# Shaping a nanobody against restriction endonuclease R.IB

The target was the bacterial restriction endonuclease R.IB: MLKKSENIGFQTEVSSKKFALNLGSDQKIFDFVITAGGVTYLIEANFYSTGGSKLNEIARSYIEIAQKISLCSGYKFVWITDGQGWRAAKNKLEEAYKSVKIYNLATLHCFVKELKNV

The starting nanobody, numbered sequentially along its chain: ELQLVESGGGLVQAGGSLTVSCAASGFTSNTLLMGWSRQAPGKERELVAAINRRGSTGYADTVKGRFTISRDNAKNTLYLQMNSLKPEDTAMYYCAKLVLSEYDAEWYWGQGTQVTVSG

This is the structural model for those sequences.
């Protein structure tokens, strides 16, 4: 017996407007959305092998999105990122770690563990 | 059943190069990333390289600048090019796929291919 909901919950590039999220006038497209333990996880995964000024803007944007999502009951934002490019924006990434749930390649197993325990 | 099959391992001299490959089913709609992990005797498994659906790549600090992950979509094959190999790179190398389900996330691994770096 196939579980119909298993395929529905694994959409890619899902707009924030499909959920009861208040992100203001902006629409955000998430890479993946899953539901575990009654919580909807909104997931971005990206890696940056080269540095540049855009990395500071990217981190600032995710900090803002995470803060807005933190006000929404039943939702969690998860950011999976790594790569050598972050050396050029290390201070901004460190700031992001304070307010965003971030996993890198070394800690990704913790994300899997967390989902199994909910 | 998992269809991840690694190949291309072997014995190589320190400073040398080797490419390992993985026959993979590709990125399905619920595949978060694909990558390569390794495990040396007595050590924990380490995810050393990953590639997402859009082709962005990430590497562990232990292999940065020496390893390159890539994917050939036409052949459904994942590669790890390893350059400037060191004896500490000796390990079983596993192709990896992190798959999301509506309720969970699961790692899938192949059977592995041995890479041995001598000298």
């Amino acid at each position: 017996m196939l579980k119909k909901s298993e395929n529905i919950g694994f959409q890619t590039e899902v707009s924030s407007k499909k959920f009861a999220l208040n992100l203001g006038s902006d629409q955000k497209i998430f890479d993946f959305v899953i539901t575990a333990g009654g919580v909807t996880y909104l997931i971005e995964a990206n890696f940056y092998s080269t540095g540049g000024s855009k990395l500071n803007e990217i981190a600032r944007s995710y900090i803002e999105i995470a803060q807005k999502i933190s006000l929404c009951s039943g939702y969690k934002f998860v950011w999976i990122t790594d790569g050598q490019g972050w050396r050029a924006a290390k201070n901004k990434l460190e700031e992001a770690y304070k307010s965003v749930k971030i996993y890198n390649l070394a800690t990704l197993h913790c994300f899997v563990k967390e989902l199994k325990n909910v | 059943e998992l269809q991840l099959v690694e190949s291309g391992g072997g014995l190589v001299q320190a400073g040398g190069s080797l490419t390992v490959s993985c026959a993979a089913s590709g990125f399905t709609s619920n595949t978060l990333l694909m990558g390569w992990s390794r495990q040396a005797p007595g050590k924990e498994r380490e995810l050393v390289a990953a590639i997402n659906r859009r082709g962005s790549t990430g590497y562990a600090d232990t292999v940065k600048g020496r390893f390159t992950i890539s994917r050939d979509n036409a052949k459904n094959t994942l590669y790890l090019q390893m350059n400037s190999l060191k004896p500490e790179d000796t390990a079983m190398y596993y192709c990896a796929k992190l798959v999301l389900s509506e309720y969970d996330a699961e790692w899938y691994w192949g059977q592995g291919t041995q890479v041995t770096v001598s000298g």

Every structure and binding outcome here was predicted, and none was measured.

## CDR1 and CDR2

The first candidate put phenylalanine in place of the binder's Ser29 and arginine in place of Asn30. Ser29 had grazed the target's Phe10, Thr12 and Phe32, while Asn30 rested against Phe10. The predicted interaction lost much of its strength against the running best, still the starting design. No reliable binding pose emerged, leaving no contacts to explain why.

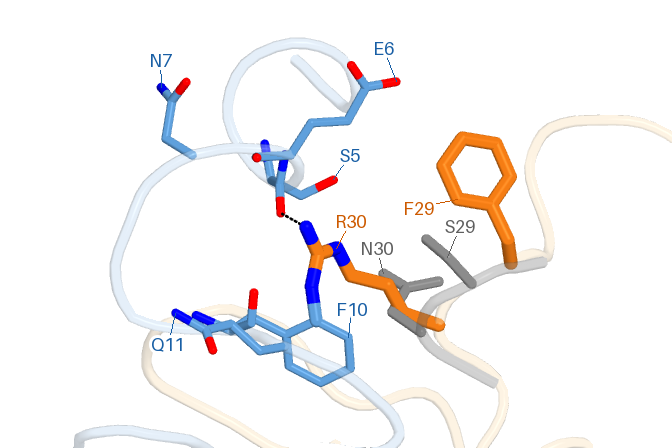
Mutations to Phe29 and Arg30 near target Asn7 and Phe10, with old side chains gray, new ones orange and target residues blue. The close-ups each come from a single predicted structure, whose polar contacts are dashed; the discussion ignores those that don't recur across predictions.

Next came arginine in place of Leu32, tyrosine in place of Asn52, leucine in place of Ser56 and isoleucine in place of Gly58. Leu32 had packed against target Phe32 and Ile80, Asn52 and Ser56 had hydrogen-bonded to the target backbone at Ala45 and Phe47, and Gly58 had brushed target Phe47 and Leu105. The computed outcome was strongly negative for binding. The complex became uncertain, perhaps because a charge had entered a greasy patch.

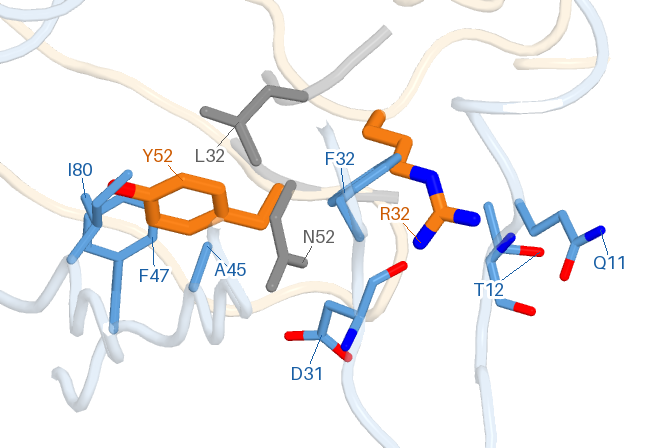
Mutations to Arg32 and Tyr52, overlaid on the earlier pose, near target Phe32, Phe47 and Ile80.

Phenylalanine in place of the lightly engaged Ser29 returned with asparagine in place of Arg54, which had formed a salt bridge with target Asp31 and a hydrogen bond to Ala45's backbone. According to the model, the pair likely diminished binding greatly. Without a dependable pose, neither mutation could be singled out.

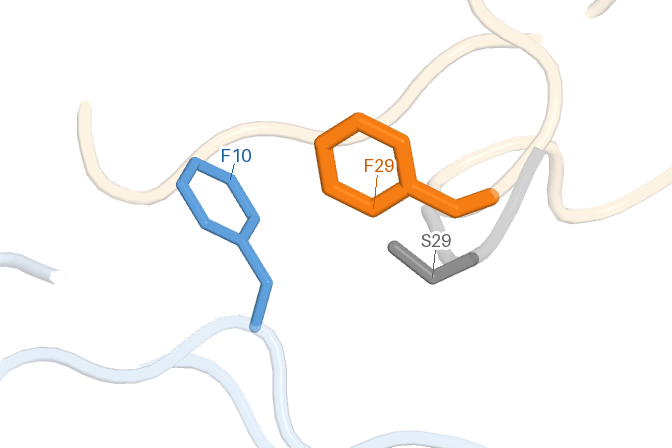
The mutation to Phe29 beside target Phe10.

## CDR3 and its neighboring loops

Arginine in place of Asn30 was then paired with asparagine in place of Asp104. Asn30 had leaned on target Phe10, and Asp104 had formed a salt bridge with target Lys116. The predicted interaction gained strength, making this the running best. Arg30 kept the Phe10 contact and Asn104 lay against Lys116, while binder Asp61 lost its salt bridge to target Arg87. Both bridges were apparently dispensable, though the contacts did not explain the gain.

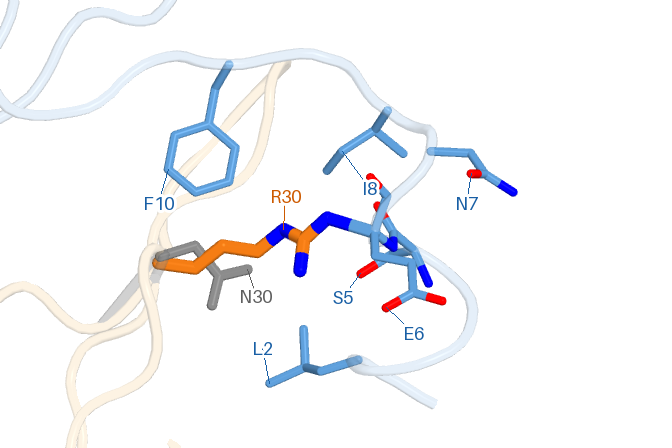
The mutation to Arg30 near target Glu6, Asn7 and Phe10.

Another candidate had aspartate in place of Arg54, the partner of target Asp31, and tryptophan in place of Tyr103, which had skimmed target Thr35, Ala36 and Leu115. Against the running best, the computed result was sharply negative. No convincing pose remained, and repulsion between the new aspartate and Asp31 may have contributed.

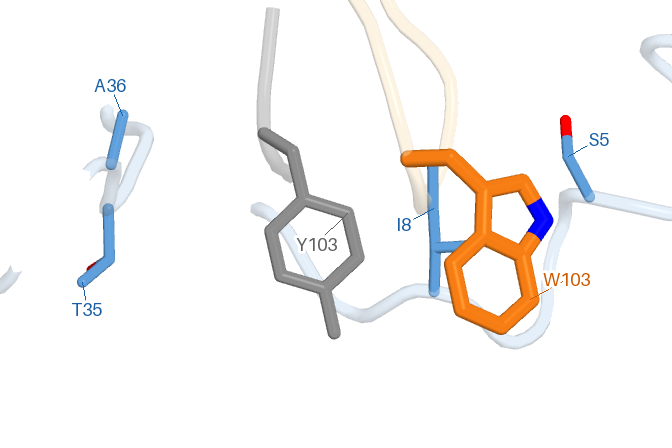
The mutation to Trp103, overlaid on the earlier pose, near target Thr35 and Ala36.

Isoleucine in place of Ser101 and arginine in place of Asn104 altered a faint contact with target Ile34 and the packing against target Lys116. The model suggested much weaker binding. Neither new residue held a steady contact, although binder Leu33 reached target Phe47. Arg104 may have been repelled by the similarly positive Lys116.

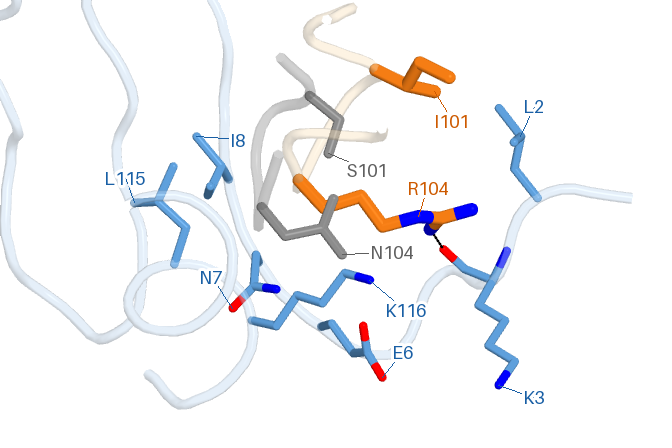
Mutations to Ile101 and Arg104, with target Ile8, Leu115 and Lys116.

In CDR2, phenylalanine went in place of Ala50 and glutamine in place of Ser56. Both originals had touched target Phe47, Ala50 also meeting Leu105. The predicted interaction lost a great deal of strength. Those contacts survived and Gln56 added target Asn46 and Tyr48, but the pose shifted, separating binder Leu47 from target Leu105 and bringing binder Arg54 near the positive target Lys28. The extra bulk probably displaced the nanobody.

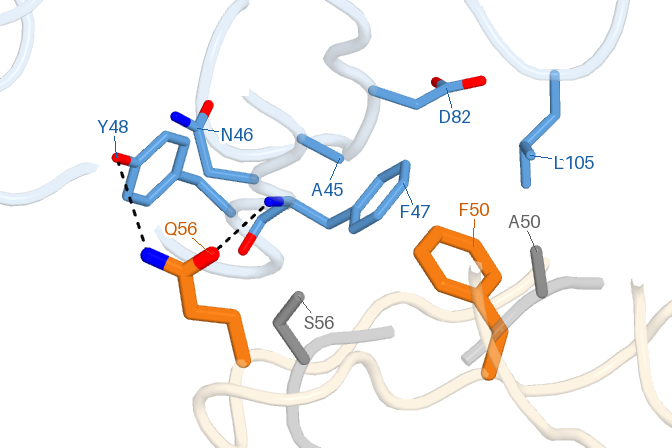
Mutations to Phe50 and Gln56 near target Phe47, Tyr48 and Leu105.

Asparagine in place of Ser56, the hydrogen-bond partner of target Phe47, came with aspartate in place of Tyr103, which had lightly touched target Thr35, Ala36 and Leu115. The computed outcome was about flat for binding, so the running best stayed. Asp103 settled against Ala36, but Asn56 only grazed Phe47, and binder positions 52 and 56 lost their hydrogen bonds. Gains and losses may have cancelled.

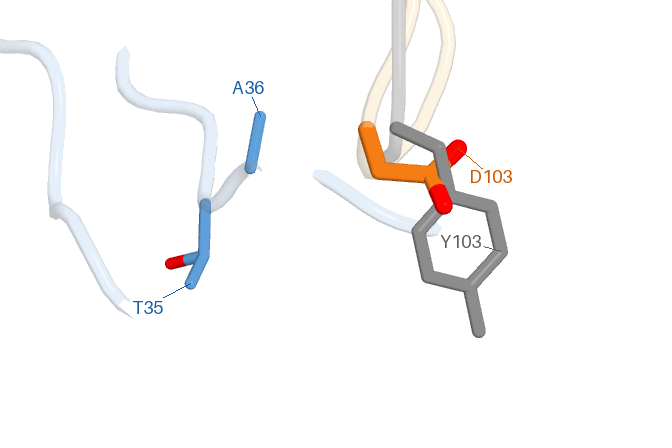
The mutation to Asp103 beside target Thr35 and Ala36.

## The loops over the hydrophobic surface

One candidate combined arginine in place of Ser29, glutamate in place of Thr31, proline in place of Ala50 and lysine in place of Leu98. The first two had brushed target Phe32, Ala50 had met target Phe47 and Leu105, and Leu98 had rested on target Leu108 and Val112. By the model's account, binding likely fell steeply. No trustworthy pose appeared, with lysine against a nonpolar helix face and proline's backbone constraints both plausible causes.

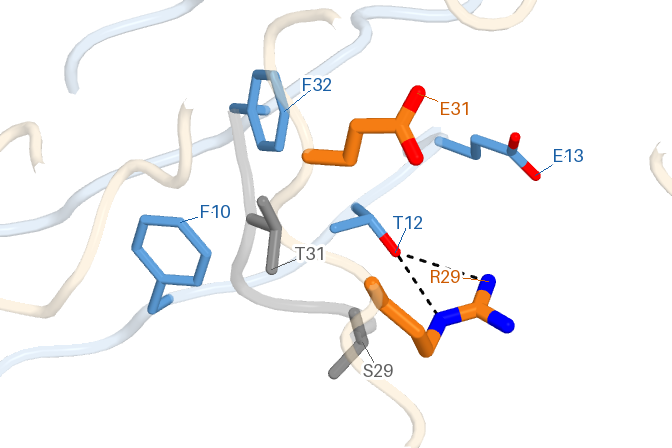
Mutations to Arg29 and Glu31 near target Phe10, Glu13 and Phe32.

Then came leucine in place of Arg30, phenylalanine in place of Asn52, tyrosine in place of Ser56 and alanine in place of Ser101. Their respective target partners had been Phe10, Ala45, Phe47 and, faintly, Ile34. The predicted interaction was far weaker than the running best's. The nanobody could not be placed reliably, possibly because two new rings crowded CDR2.

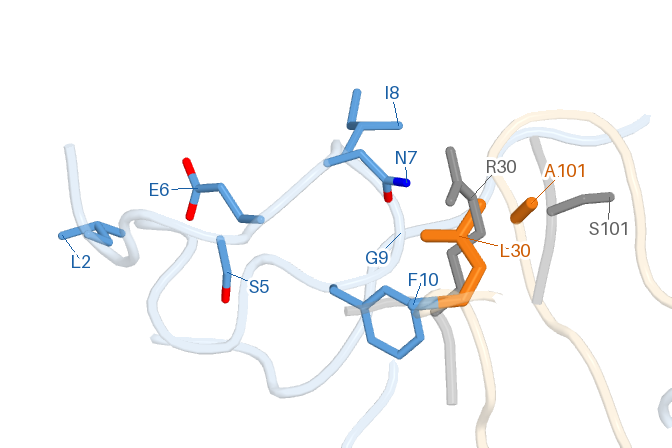
Mutations to Leu30 and Ala101, with target Ile8, Gly9 and Phe10.

The next set was asparagine in place of Arg54, isoleucine in place of Leu100, threonine in place of Ser101 and phenylalanine in place of Trp107. On the target, Arg54 had engaged Asp31 and Ala45, Leu100 had covered Phe32 and Ile34, Ser101 had grazed Ile34, and Trp107 had met Leu108 and Val112. The computed outcome was positive for binding, and all four were carried forward.

In a shifted pose, Ile100 and Phe107 kept their predecessors' partners, Thr101 skimmed target Val33 and Ile34, and Asn54 had no stable contact. Binder Leu32 gained target Ala45, while binder Arg30 left target Phe10 and binder Asn52 lost its hydrogen bond. The conservative CDR3 changes may have improved the fit, but none was tested alone.

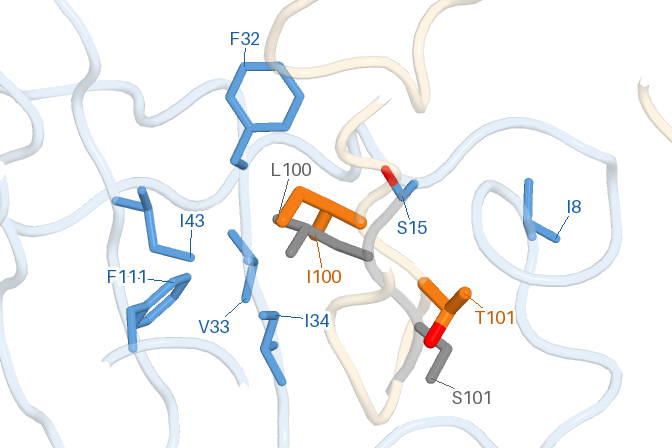
Mutations to Ile100 and Thr101 near target Phe32, Val33 and Ile34.

Phenylalanine in place of Ile100 was tried with proline in place of Ala105. Ile100 had sat against target Phe32 and Ile34, and Ala105 had brushed target Ile34, Phe111, Val112 and Leu115. The model indicated greatly diminished binding. Phe100 traded Phe32 for target Phe10 and Phe111, and Pro105 pressed on Val112 and Leu115, but the pose moved and binder Leu32 lost target Ala45 and Ile80. The new packing seemed to come at Leu32's expense.

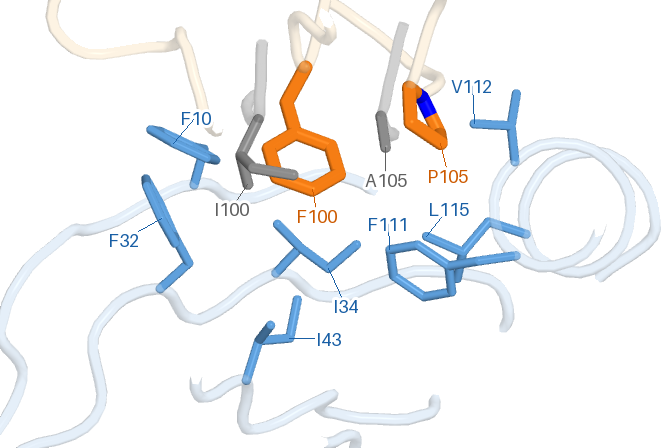
Mutations to Phe100 and Pro105 near target Ile34, Phe111 and Leu115.

Another candidate carried methionine in place of Ala50, leucine in place of Ile100, threonine in place of Tyr103 and glutamate in place of Asn104. Ala50 had contacted target Phe47 and Leu105, Ile100 had covered target Phe32 and Ile34, and the other two had made glancing contacts around Ile34. The predicted interaction lost considerable strength. Met50 and Leu100 retained those partners, Thr103 stayed peripheral and Glu104 reached target Lys116, yet a shift pulled binder Leu32 off target Ile80. Bulk at position 50 was again a suspect.

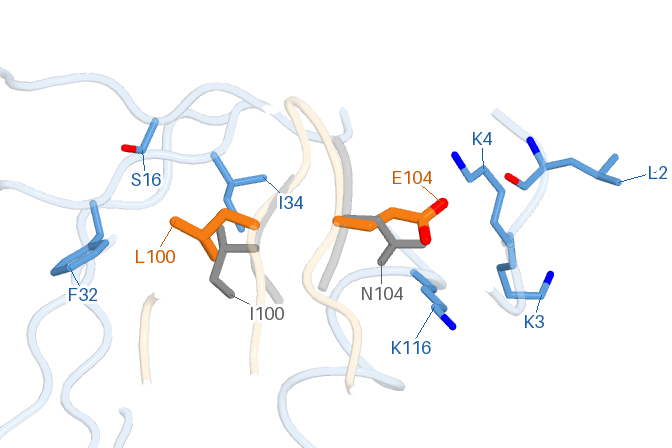
Mutations to Leu100 and Glu104, with target Phe32, Ile34 and Lys116.

## Around the target's Phe10, Phe32 and Phe47

Phenylalanine in place of Thr31 and valine in place of Leu32 were joined by leucine in place of Thr101 and threonine in place of Tyr103. Leu32 had nestled among target Phe32, Ala45 and Ile80, while the others had skimmed the target between Phe32 and Ala36. The computed effect on binding was heavily negative. No clear pose formed, and valine may have been too short to fill leucine's space.

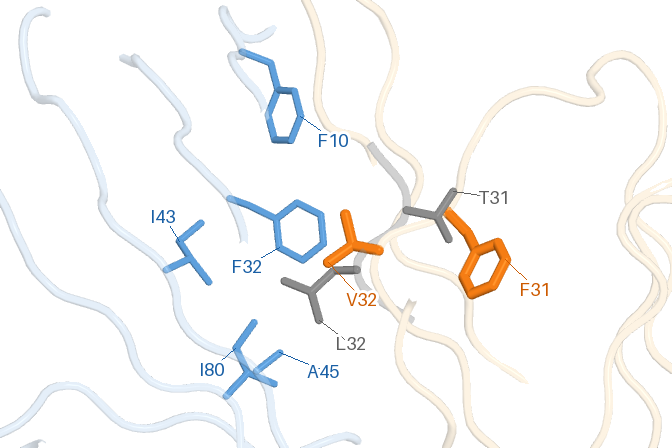
Mutations to Phe31 and Val32 near target Phe32, Ala45 and Ile80.

Phenylalanine in place of Ser29 was now paired with valine in place of Asn52. Ser29 had only grazed target Phe32, and Asn52 had hovered by target Ala45, Asn46 and Phe47. From what the model said, the pair likely enhanced binding, and it became the running best. Phe29 packed against target Phe10 and Val52 against Ala45 and Phe47, although binder Ala50 lost its packing and binder Thr57 its hydrogen bond to target Ser49. Nonpolar side chains plausibly suited these surfaces better. Phe29 had also appeared in two poor candidates, so any benefit probably depended on its company.

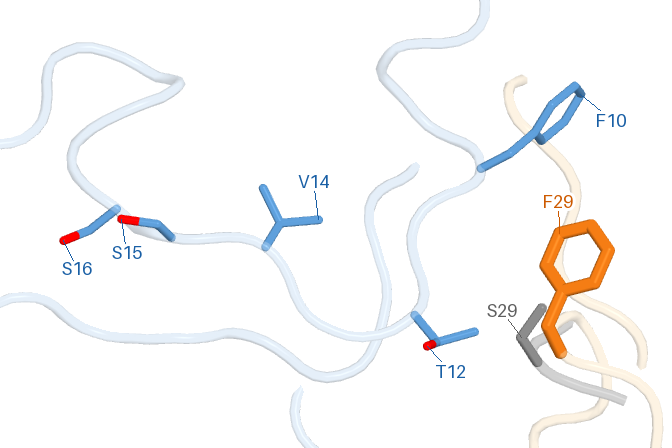
The mutation to Phe29 near target Phe10, Thr12 and Val14.

Next were isoleucine in place of Val52, serine in place of Arg53, aspartate in place of Gly58 and isoleucine in place of Glu102. On the target, Val52 had met Ala45 and Phe47, Arg53 had leaned on Phe32, Gly58 had brushed Phe47 and Leu105, and Glu102 had touched Phe10 and paired backbones with Thr35. The predicted interaction weakened sharply. In the altered pose, Ile52 kept only Phe47, Ser53 hardly reached the target and Ile102 disengaged. These losses apparently outweighed Asp58's new hydrogen bonds to the target backbone at Tyr48 and Ser49.

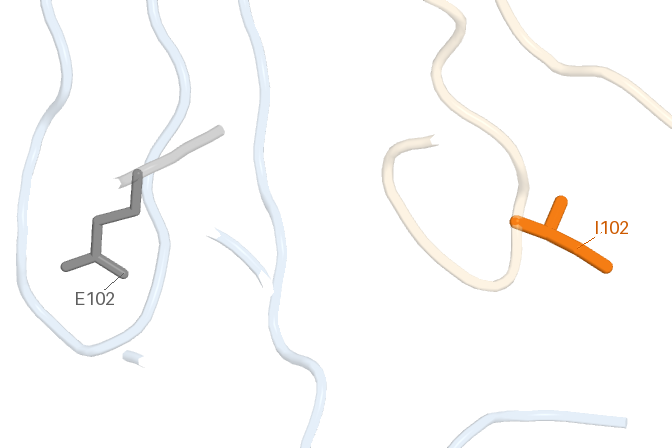
The mutation to Ile102, with the old binder overlaid on the new pose and no target residue close enough to draw.

Leucine in place of Thr101 and tryptophan in place of Ala105 changed two light contacts, one with target Val33 and Ile34, the other with target Ile34, Phe111, Val112 and Leu115. The computed outcome was strongly negative for binding. No credible pose was found, perhaps because CDR3 lacked room for the larger side chains.

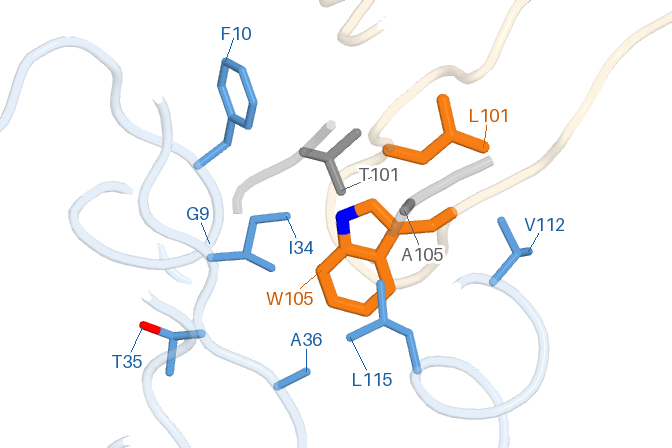
Mutations to Leu101 and Trp105 near target Ile34, Val112 and Leu115.

## The whole interface

The best design carried Phe29, Arg30, Val52, Asn54, Ile100, Thr101, Asn104 and Phe107. It had a confidently modelled interface and was predicted to bind far better than the start.

Its sequence: ELQLVESGGGLVQAGGSLTVSCAASGFTFRTLLMGWSRQAPGKERELVAAIVRNGSTGYADTVKGRFTISRDNAKNTLYLQMNSLKPEDTAMYYCAKLVITEYNAEFYWGQGTQVTVSG

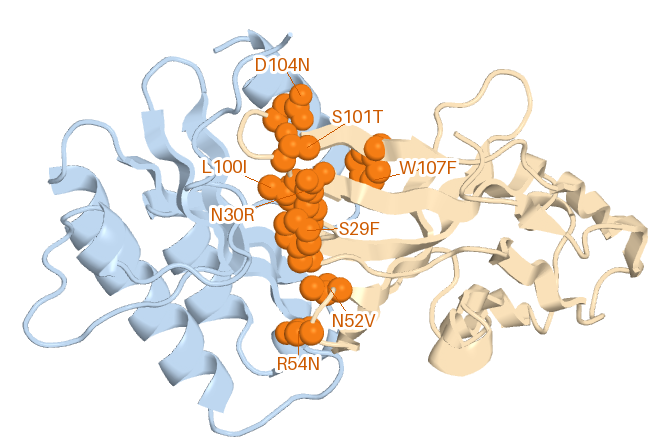
The final complex, with the target pale blue, the binder pale orange and side chains that differ from the start as orange spheres.

The predictions favored closely fitted hydrophobic side chains. On the target's strands, these were binder Leu32 against Phe32, Ala45 and Ile80, binder Val52 against Ala45 and Phe47, and binder Ile100 against Phe32 and Ile34. Binder Phe29 covered target Phe10, Leu47 met target Leu105, and Leu33, Leu98 and Phe107 gathered around target Leu108. Polar links ran from the small Ser56 to target Phe47's backbone, from Glu102's backbone to target Thr35, and from the acidic Glu106 to target Lys116. The starting salt bridges at binder positions 54, 61 and 104 appeared expendable.

The predictions disfavored candidates with charge at binder positions 32 or 98, a shorter residue at 32, large residues at 50, 56 or 105, or aromatic rings at 52 or 100. Because mutations always came in groups, each of these cautions remains an inference.